# Fitting a nanobody to a bacterial N-acetyltransferase

The starting design was a nanobody that lay against a bacterial N-acetyltransferase, using its framework as well as its three binding loops (CDRs). All structures and binding effects described here were computed, so however believable, they remain predictions.

Target sequence: MTHDALTPDVHHDPDARRLHTRVEGHEAELRYSLRGGRMVIDHTGVPDAIGGRGIAGILVKAALDLARARGWRVVPACSYSAAYVQRHPEYADLIEG

Starting nanobody: QVQLVESGGGLVQPGGSLRLSCAASGFTVSSYIMIWVRQAPGKGPEWIAYIYPDGTPDRDDSTKGRFTISRDNAKNTLYLQMTSLKPEDTALYYCARSDGRPGTIAYRGPGTQVTVSS

This is the structural model for those sequences.
Amino acid sequence: MTHDALTPDVHHDPDARRLHTRVEGHEAELRYSLRGGRMVIDHTGVPDAIGGRGIAGILVKAALDLARARGWRVVPACSYSAAYVQRHPEYADLIEG
Amino acid sequence: QVQLVESGGGLVQPGGSLRLSCAASGFTVSSYIMIWVRQAPGKGPEWIAYIYPDGTPDRDDSTKGRFTISRDNAKNTLYLQMTSLKPEDTALYYCARSDGRPGTIAYRGPGTQVTVSS
Repeated sequence: MTHDALTPDVHHDPDARRLHTRVEGHEAELRYSLRGGRMVIDHTGVPDAIGGRGIAGILVKAALDLARARGWRVVPACSYSAAYVQRHPEYADLIEG
Repeated sequence: QVQLVESGGGLVQPGGSLRLSCAASGFTVSSYIMIWVRQAPGKGPEWIAYIYPDGTPDRDDSTKGRFTISRDNAKNTLYLQMTSLKPEDTALYYCARSDGRPGTIAYRGPGTQVTVSS
């Protein structure tokens, strides 16, 4: 497995429908469900202790890249993910259609 | 020419098991995301299970984990192993190929009927 030293390690637990990363002993996560070819992003959670560092954006980007690799459409059902996709039109094909 | 032909359906009692097959021709199944879908009369299609090019299986969260997708690359064939069948599993089951466009099915087969009844 190839490591990218410029990207924080994001781990994917497909059975739990969860992406997560640990920073300074604190764990941030994104949870989703898969229904009808759609990744529904239900929750993005970053502890206050590591907030304000772009970690939520890293998690949402990883989820969108996963959805593209899996051929899923995305429903950004939590507020952070909805705002993220509005700022990043390169993912519009996953949302529309 | 792309073709998908399903087989293995039939009448089965509740609690039974069934293995469906999908023989593909005109393309290599391991090059595409492949999907099993079912449709009961009067209802919309329900996505059941996925297998990705790298061979990783997945399932739609609407199913309860009773169905397992697999692939035999040498035979260019997909399978759906179904267990603990219930009357509500009665449907037309078909396999489908995605073109990588999000949420789309580009090709599907005619399907094989599964009827779960005592």

In sequential numbering, nanobody W47, Y50 and D58 through D61 covered target R17 and the target strand and loop from L34 to G37. Nanobody I33 and Y52 rested against target R70, while CDR3 reached target G71, R73 and L94. Each candidate was made by mutating the template, the best nanobody so far.

## Candidate 1: I33→F + Y52→W + T56→W

I33 and Y52 lay against target R70, which T56 only grazed, and Y52 hydrogen-bonded to target W72. The three mutations brought a large predicted loss, with no reliable binding pose. The bulkier rings may have crowded target R70, though no single mutation could be blamed.

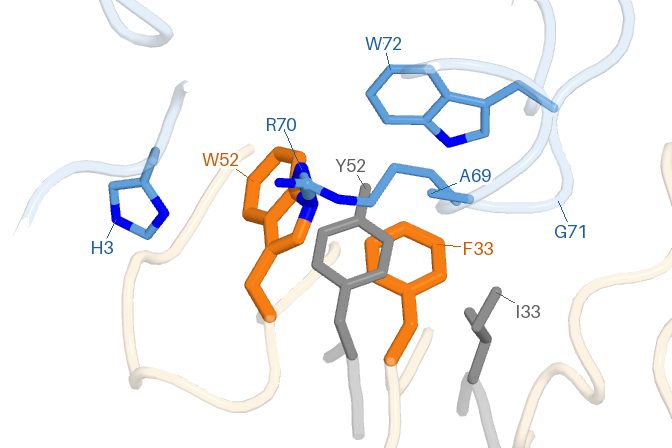
Y52→W and I33→F near target R70 and W72, with old side chains gray, new ones orange and target residues blue. Dashes in these pictures mark polar contacts in a single prediction; the description keeps to bonds found in a majority of the models.

## Candidate 2: D58→L

D58, in CDR2, formed a salt bridge with target R17. Leucine gave a large predicted loss. The nanobody could no longer be placed with confidence, suggesting that the starting design relied on this charge pair.

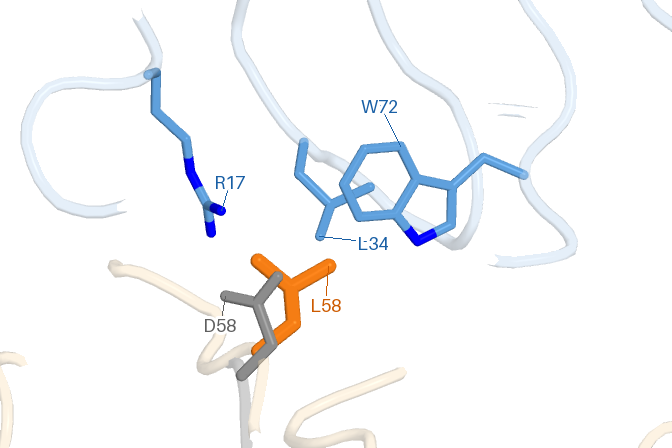
D58→L, laid onto the template's pose, with target R17, L34 and W72.

## Candidate 3: D58→A

Alanine replaced the same partner of target R17. The predicted loss was again large, and no dependable pose emerged. Since both a small and a larger nonpolar residue had failed, the missing charge was a likelier cause than size.

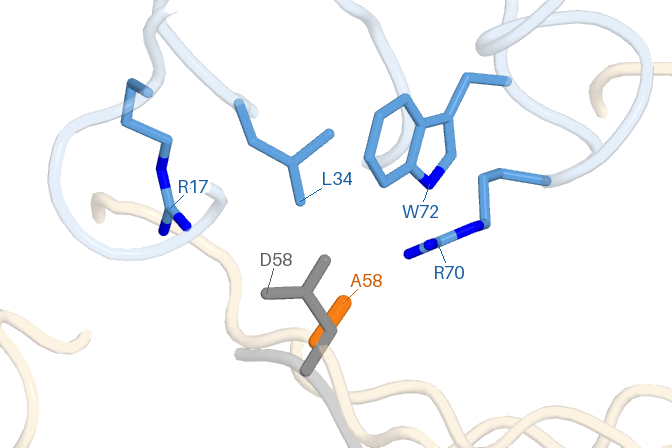
D58→A with target R17, L34, R70 and W72.

## Candidate 4: S31→K + I33→Q + D58→L

In CDR1, S31 had no lasting target contact and I33 leaned on target R70; in CDR2, D58 paired with target R17. Together the mutations produced a predicted gain, and this candidate became the template.

Q33 still lay against target R70 and added a hydrogen bond to its backbone. L58 settled against target P14, L34 and W72, a nonpolar patch suited to leucine, while K31 made no steady contact. Nanobody W47 gained a backbone hydrogen bond with target G36 and packing against target G71 and W72. Meanwhile Y50 stopped packing against target G37, and Y52 lost its bond to target W72.

D58→L had been harmful alone, so its effect depended on the CDR1 mutations. Perhaps the new bond from Q33 steadied a pose in which nonpolar packing could replace the salt bridge.

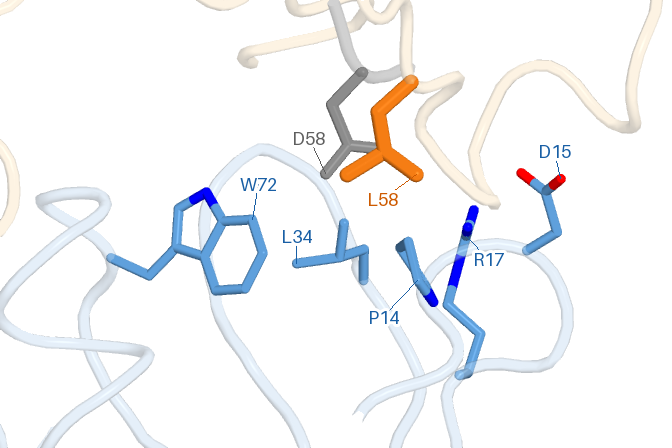
D58→L among target P14, R17, L34 and W72.

## Candidate 5: K31→S + Q33→P + I105→F

Of these residues, only Q33 held the target steadily, at R70. A large predicted loss followed, leaving the pose uncertain. Proline cannot donate glutamine's hydrogen bond and may have distorted CDR1, although its effect was not isolated.

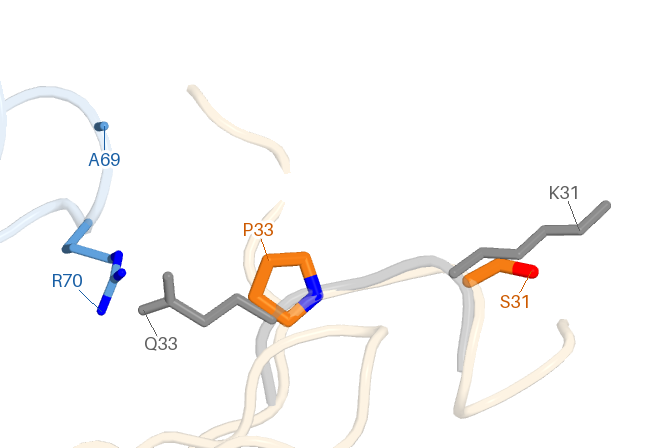
Q33→P and K31→S, laid onto the template's pose, with target A69 and R70.

## Candidate 6: Y50→D + R101→S + G103→S

Y50 touched target L34 and W72 and hydrogen-bonded to the backbone of target G37. R101 brushed target G71, with which G103 shared a backbone hydrogen bond. This candidate suffered a large predicted loss and had no convincing pose. Putting a charge in place of a ring beside nonpolar residues was one plausible cause.

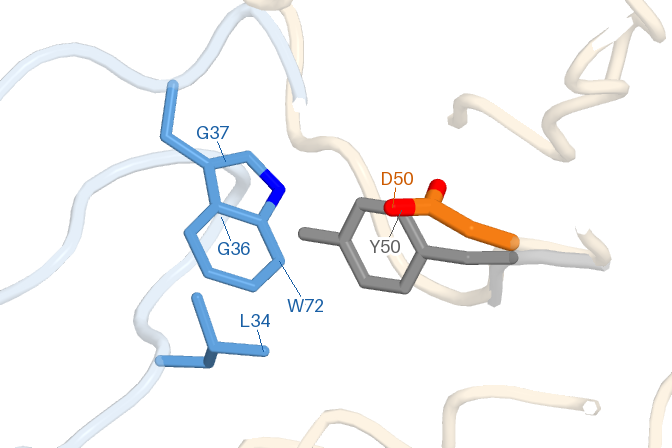
Y50→D, laid onto the template's pose, with target L34, G37 and W72.

## Candidate 7: L58→A + R59→K + G103→W

L58 covered the nonpolar patch, the R59 backbone bonded to target R17, and G103 bonded to target G71. The result was a large predicted loss, without a trustworthy pose. Alanine may have covered too little of the patch, or tryptophan may not have fitted where glycine approached the target closely.

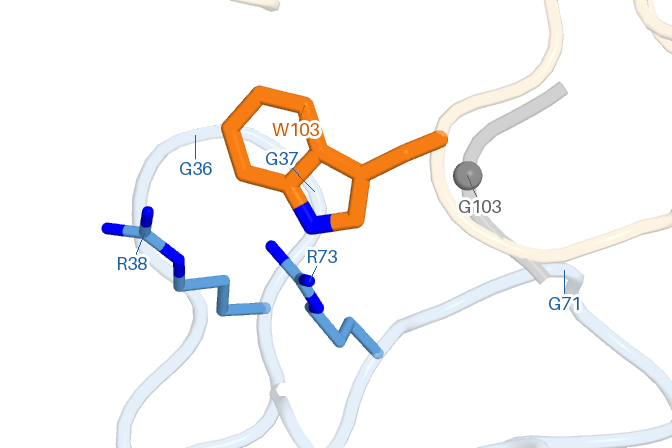
G103→W near target G36, G37, G71 and R73.

## Candidate 8: Y52→E + L58→H + P102→W

In the template, Y52 both touched and hydrogen-bonded to target R70, L58 sat on the nonpolar patch, and P102 met target L94. Changing all three caused a large predicted loss. With no clear pose, the missing tyrosine ring, the more polar histidine and the bulky tryptophan all remained possible causes.

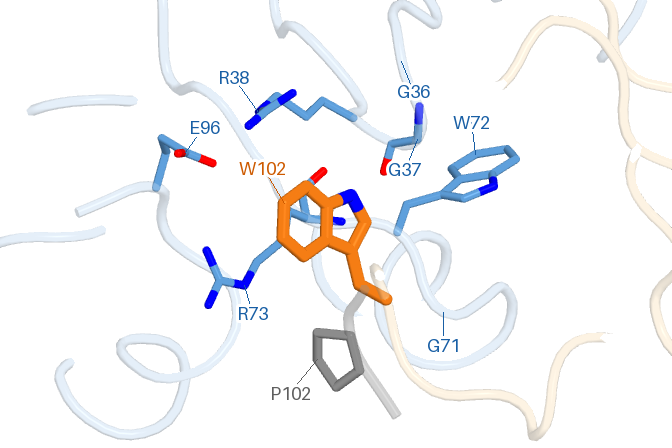
P102→W near target G71, W72, R73 and E96.

## Candidate 9: R59→E + R101→G + P102→M

R59 bonded through its backbone to target R17, R101 skimmed target G71, and P102 rested on target L94. The predicted loss was large, and the nanobody's placement became unreliable. Adding glycine while removing proline may have made CDR3 too flexible, though the charge changes could also have mattered.

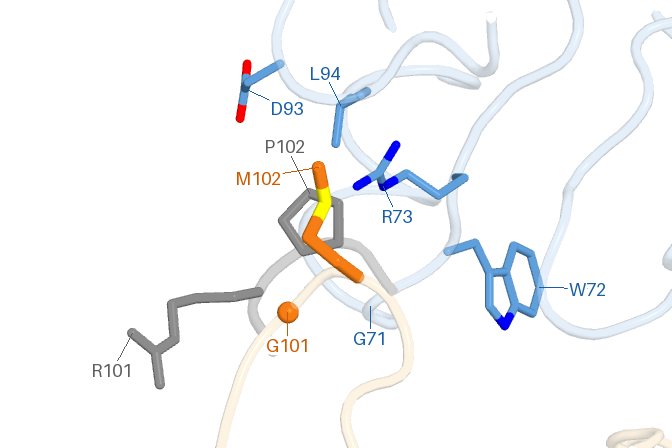
P102→M and R101→G with target G71, R73, D93 and L94.

## Candidate 10: Y52→I

Y52 lay along target R70 and hydrogen-bonded to it. This one mutation was enough for a large predicted loss. No firm pose remained, suggesting that a branched nonpolar side chain could not stand in for tyrosine's flat ring and hydroxyl.

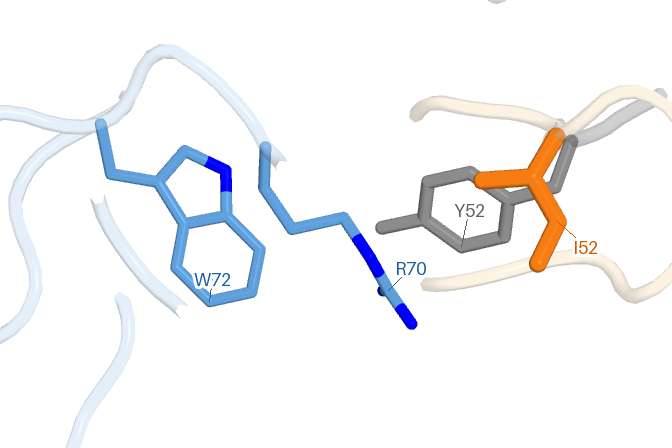
Y52→I, laid onto the template's pose, with target R70 and W72.

## Candidate 11: Y50→F

Y50 contacted target L34 and W72 and bonded to the backbone of target G37. Phenylalanine, which lacks only the hydroxyl, led to a large predicted loss and no reliable pose. Because the ring was kept, the hydrogen bond was probably an important anchor.

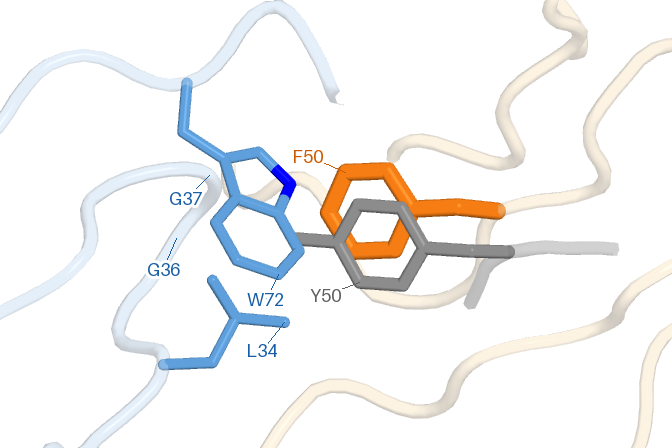
Y50→F beside target L34, G36, G37 and W72.

## Candidate 12: Y52→E + L58→V + R101→N

Y52 engaged target R70, L58 met the nonpolar patch, and R101 lightly touched target G71. The combination showed a large predicted loss, with its pose unresolved. Any attraction between glutamate and target R70 apparently did not offset the lost ring and the accompanying mutations.

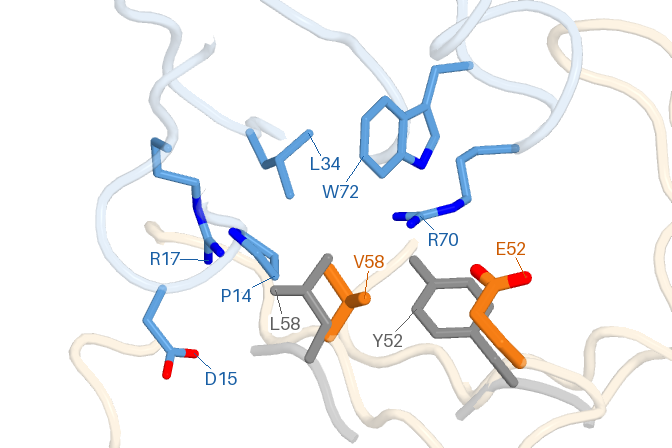
L58→V and Y52→E with target P14, L34, R70 and W72.

## Candidate 13: Y50→F + L58→D + P102→R

Y50 and L58 shared target L34 and W72, Y50 also bonded to target G37, and P102 touched target L94. Another large predicted loss resulted, with no credible pose. Y50→F had done comparable harm alone, so little could be inferred about the other two mutations.

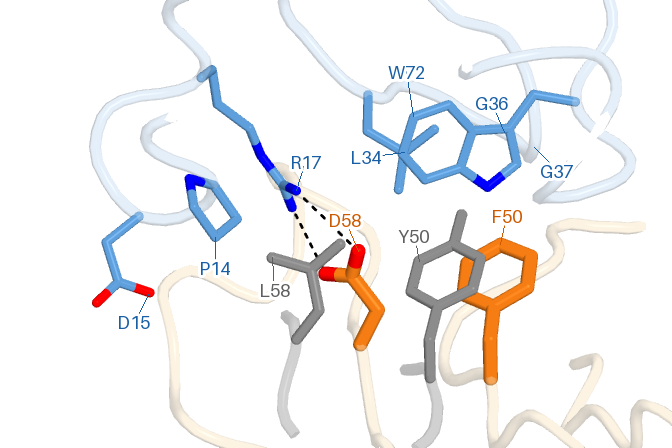
L58→D and Y50→F with target R17, L34, G37 and W72.

## Candidate 14: L58→G

L58 nestled against target P14, L34 and W72. Removing its side chain gave a large predicted loss and left the pose in doubt. Glycine offered neither leucine's packing nor aspartate's salt bridge, and it may also have loosened CDR2.

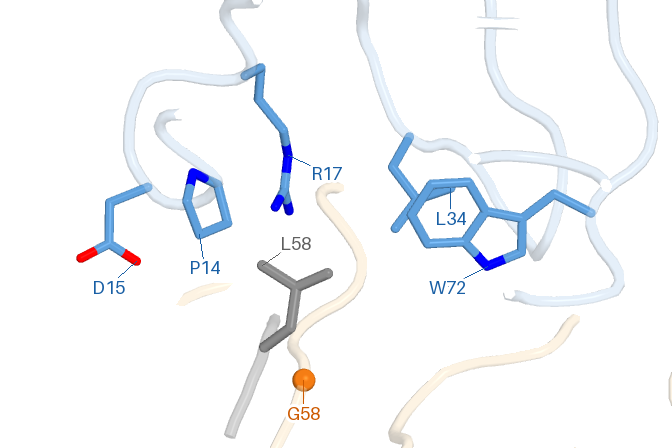
L58→G with target P14, R17, L34 and W72.

## Candidate 15: L58→D + S98→K + P102→I

L58 occupied the nonpolar patch, S98 in CDR3 grazed target R70, and P102 contacted target L94. The outcome was a predicted loss, though milder than the preceding ones.

D58 restored the salt bridge with target R17, K98 bonded to the backbone of target G71, and I102 touched target G71, W72, R73 and L94. Y50 and Y52 regained contacts from the starting design. However, Q33 no longer packed against target R70, and W47 lost its bond to target G36 and its contact with target G71. The interface seemed to have slipped back toward its original arrangement.

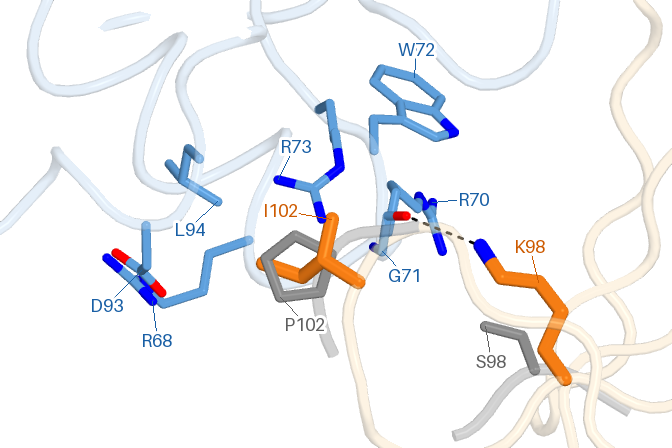
P102→I and S98→K with target R70, G71, W72, R73 and L94.

## Candidate 16: P102→I

P102 rested on target L94. On its own, isoleucine produced a predicted loss. It kept that contact and added target R73, so the contacts did not explain the result. Proline's rigidity may have helped to shape CDR3.

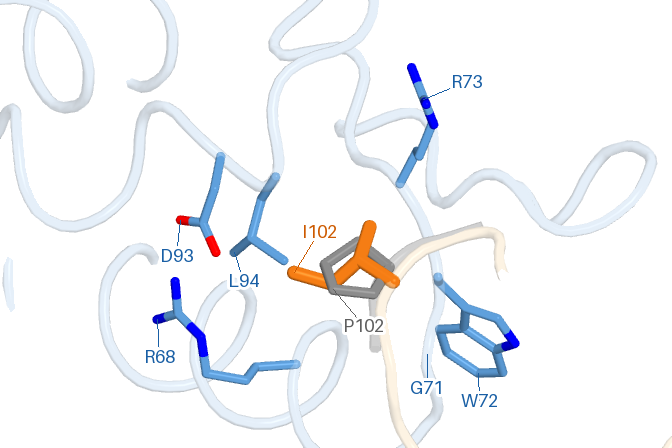
P102→I beside target R73, D93 and L94.

## Candidate 17: S98→T

S98 made only glancing contact with target R70. Threonine yielded a predicted gain and was carried forward. T98 had no steady target contact, so any benefit was probably indirect, perhaps from its branched side chain bracing the base of CDR3.

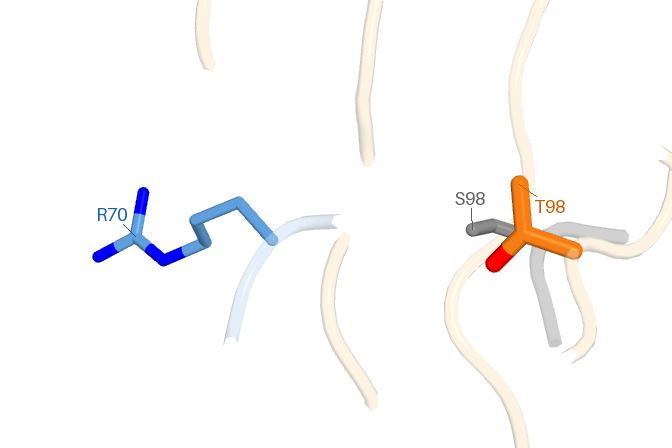
S98→T with target R70.

## The final design

Candidate 17 was the best overall. It carried S31→K + I33→Q + D58→L + S98→T and showed a large predicted gain over the start, with moderate confidence in its modelled interface.

Final nanobody: QVQLVESGGGLVQPGGSLRLSCAASGFTVSKYQMIWVRQAPGKGPEWIAYIYPDGTPLRDDSTKGRFTISRDNAKNTLYLQMTSLKPEDTALYYCARTDGRPGTIAYRGPGTQVTVSS

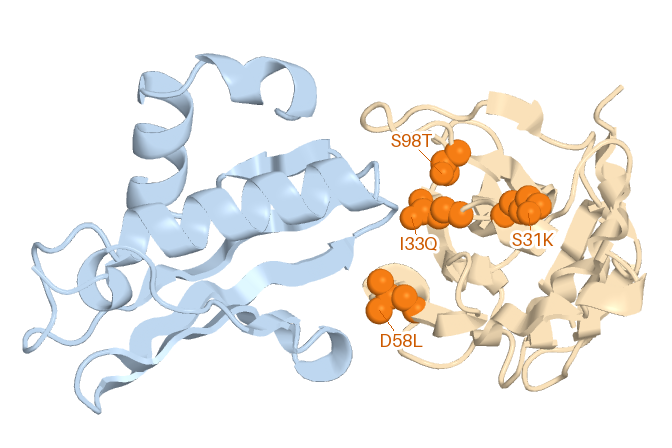
The final complex, with the target pale blue, the nanobody pale orange and the side chains that differ from the start as orange spheres.

## What the target wanted from a binder

The predictions favored hydrogen bonds to the target's exposed backbone, arranged around nonpolar packing on target L34 and W72. Nanobody W47, Y50, D60 and D61 bonded to the backbone of the target's L34 to G37 segment, while Q33 and G103 bonded to that of target R70 and G71. Nanobody D61 and the R59 backbone held target R17.

On the nanobody, the preferred side chains were tyrosines at 50 and 52, each combining a ring with a hydrogen bond, and leucine at 58, provided that it came with the CDR1 pair K31 and Q33. In CDR3, the predictions favored threonine at 98 and proline at 102; glycine at 103 was retained but never tested alone.

The changes to avoid were removing the hydroxyl at 50, replacing the tyrosine at 52, leaving 58 with neither packing nor a salt bridge and, less certainly, adding bulk at 102 or 103. More contacts did not guarantee better predicted binding, and a mutation that failed alone could still belong to a better combination.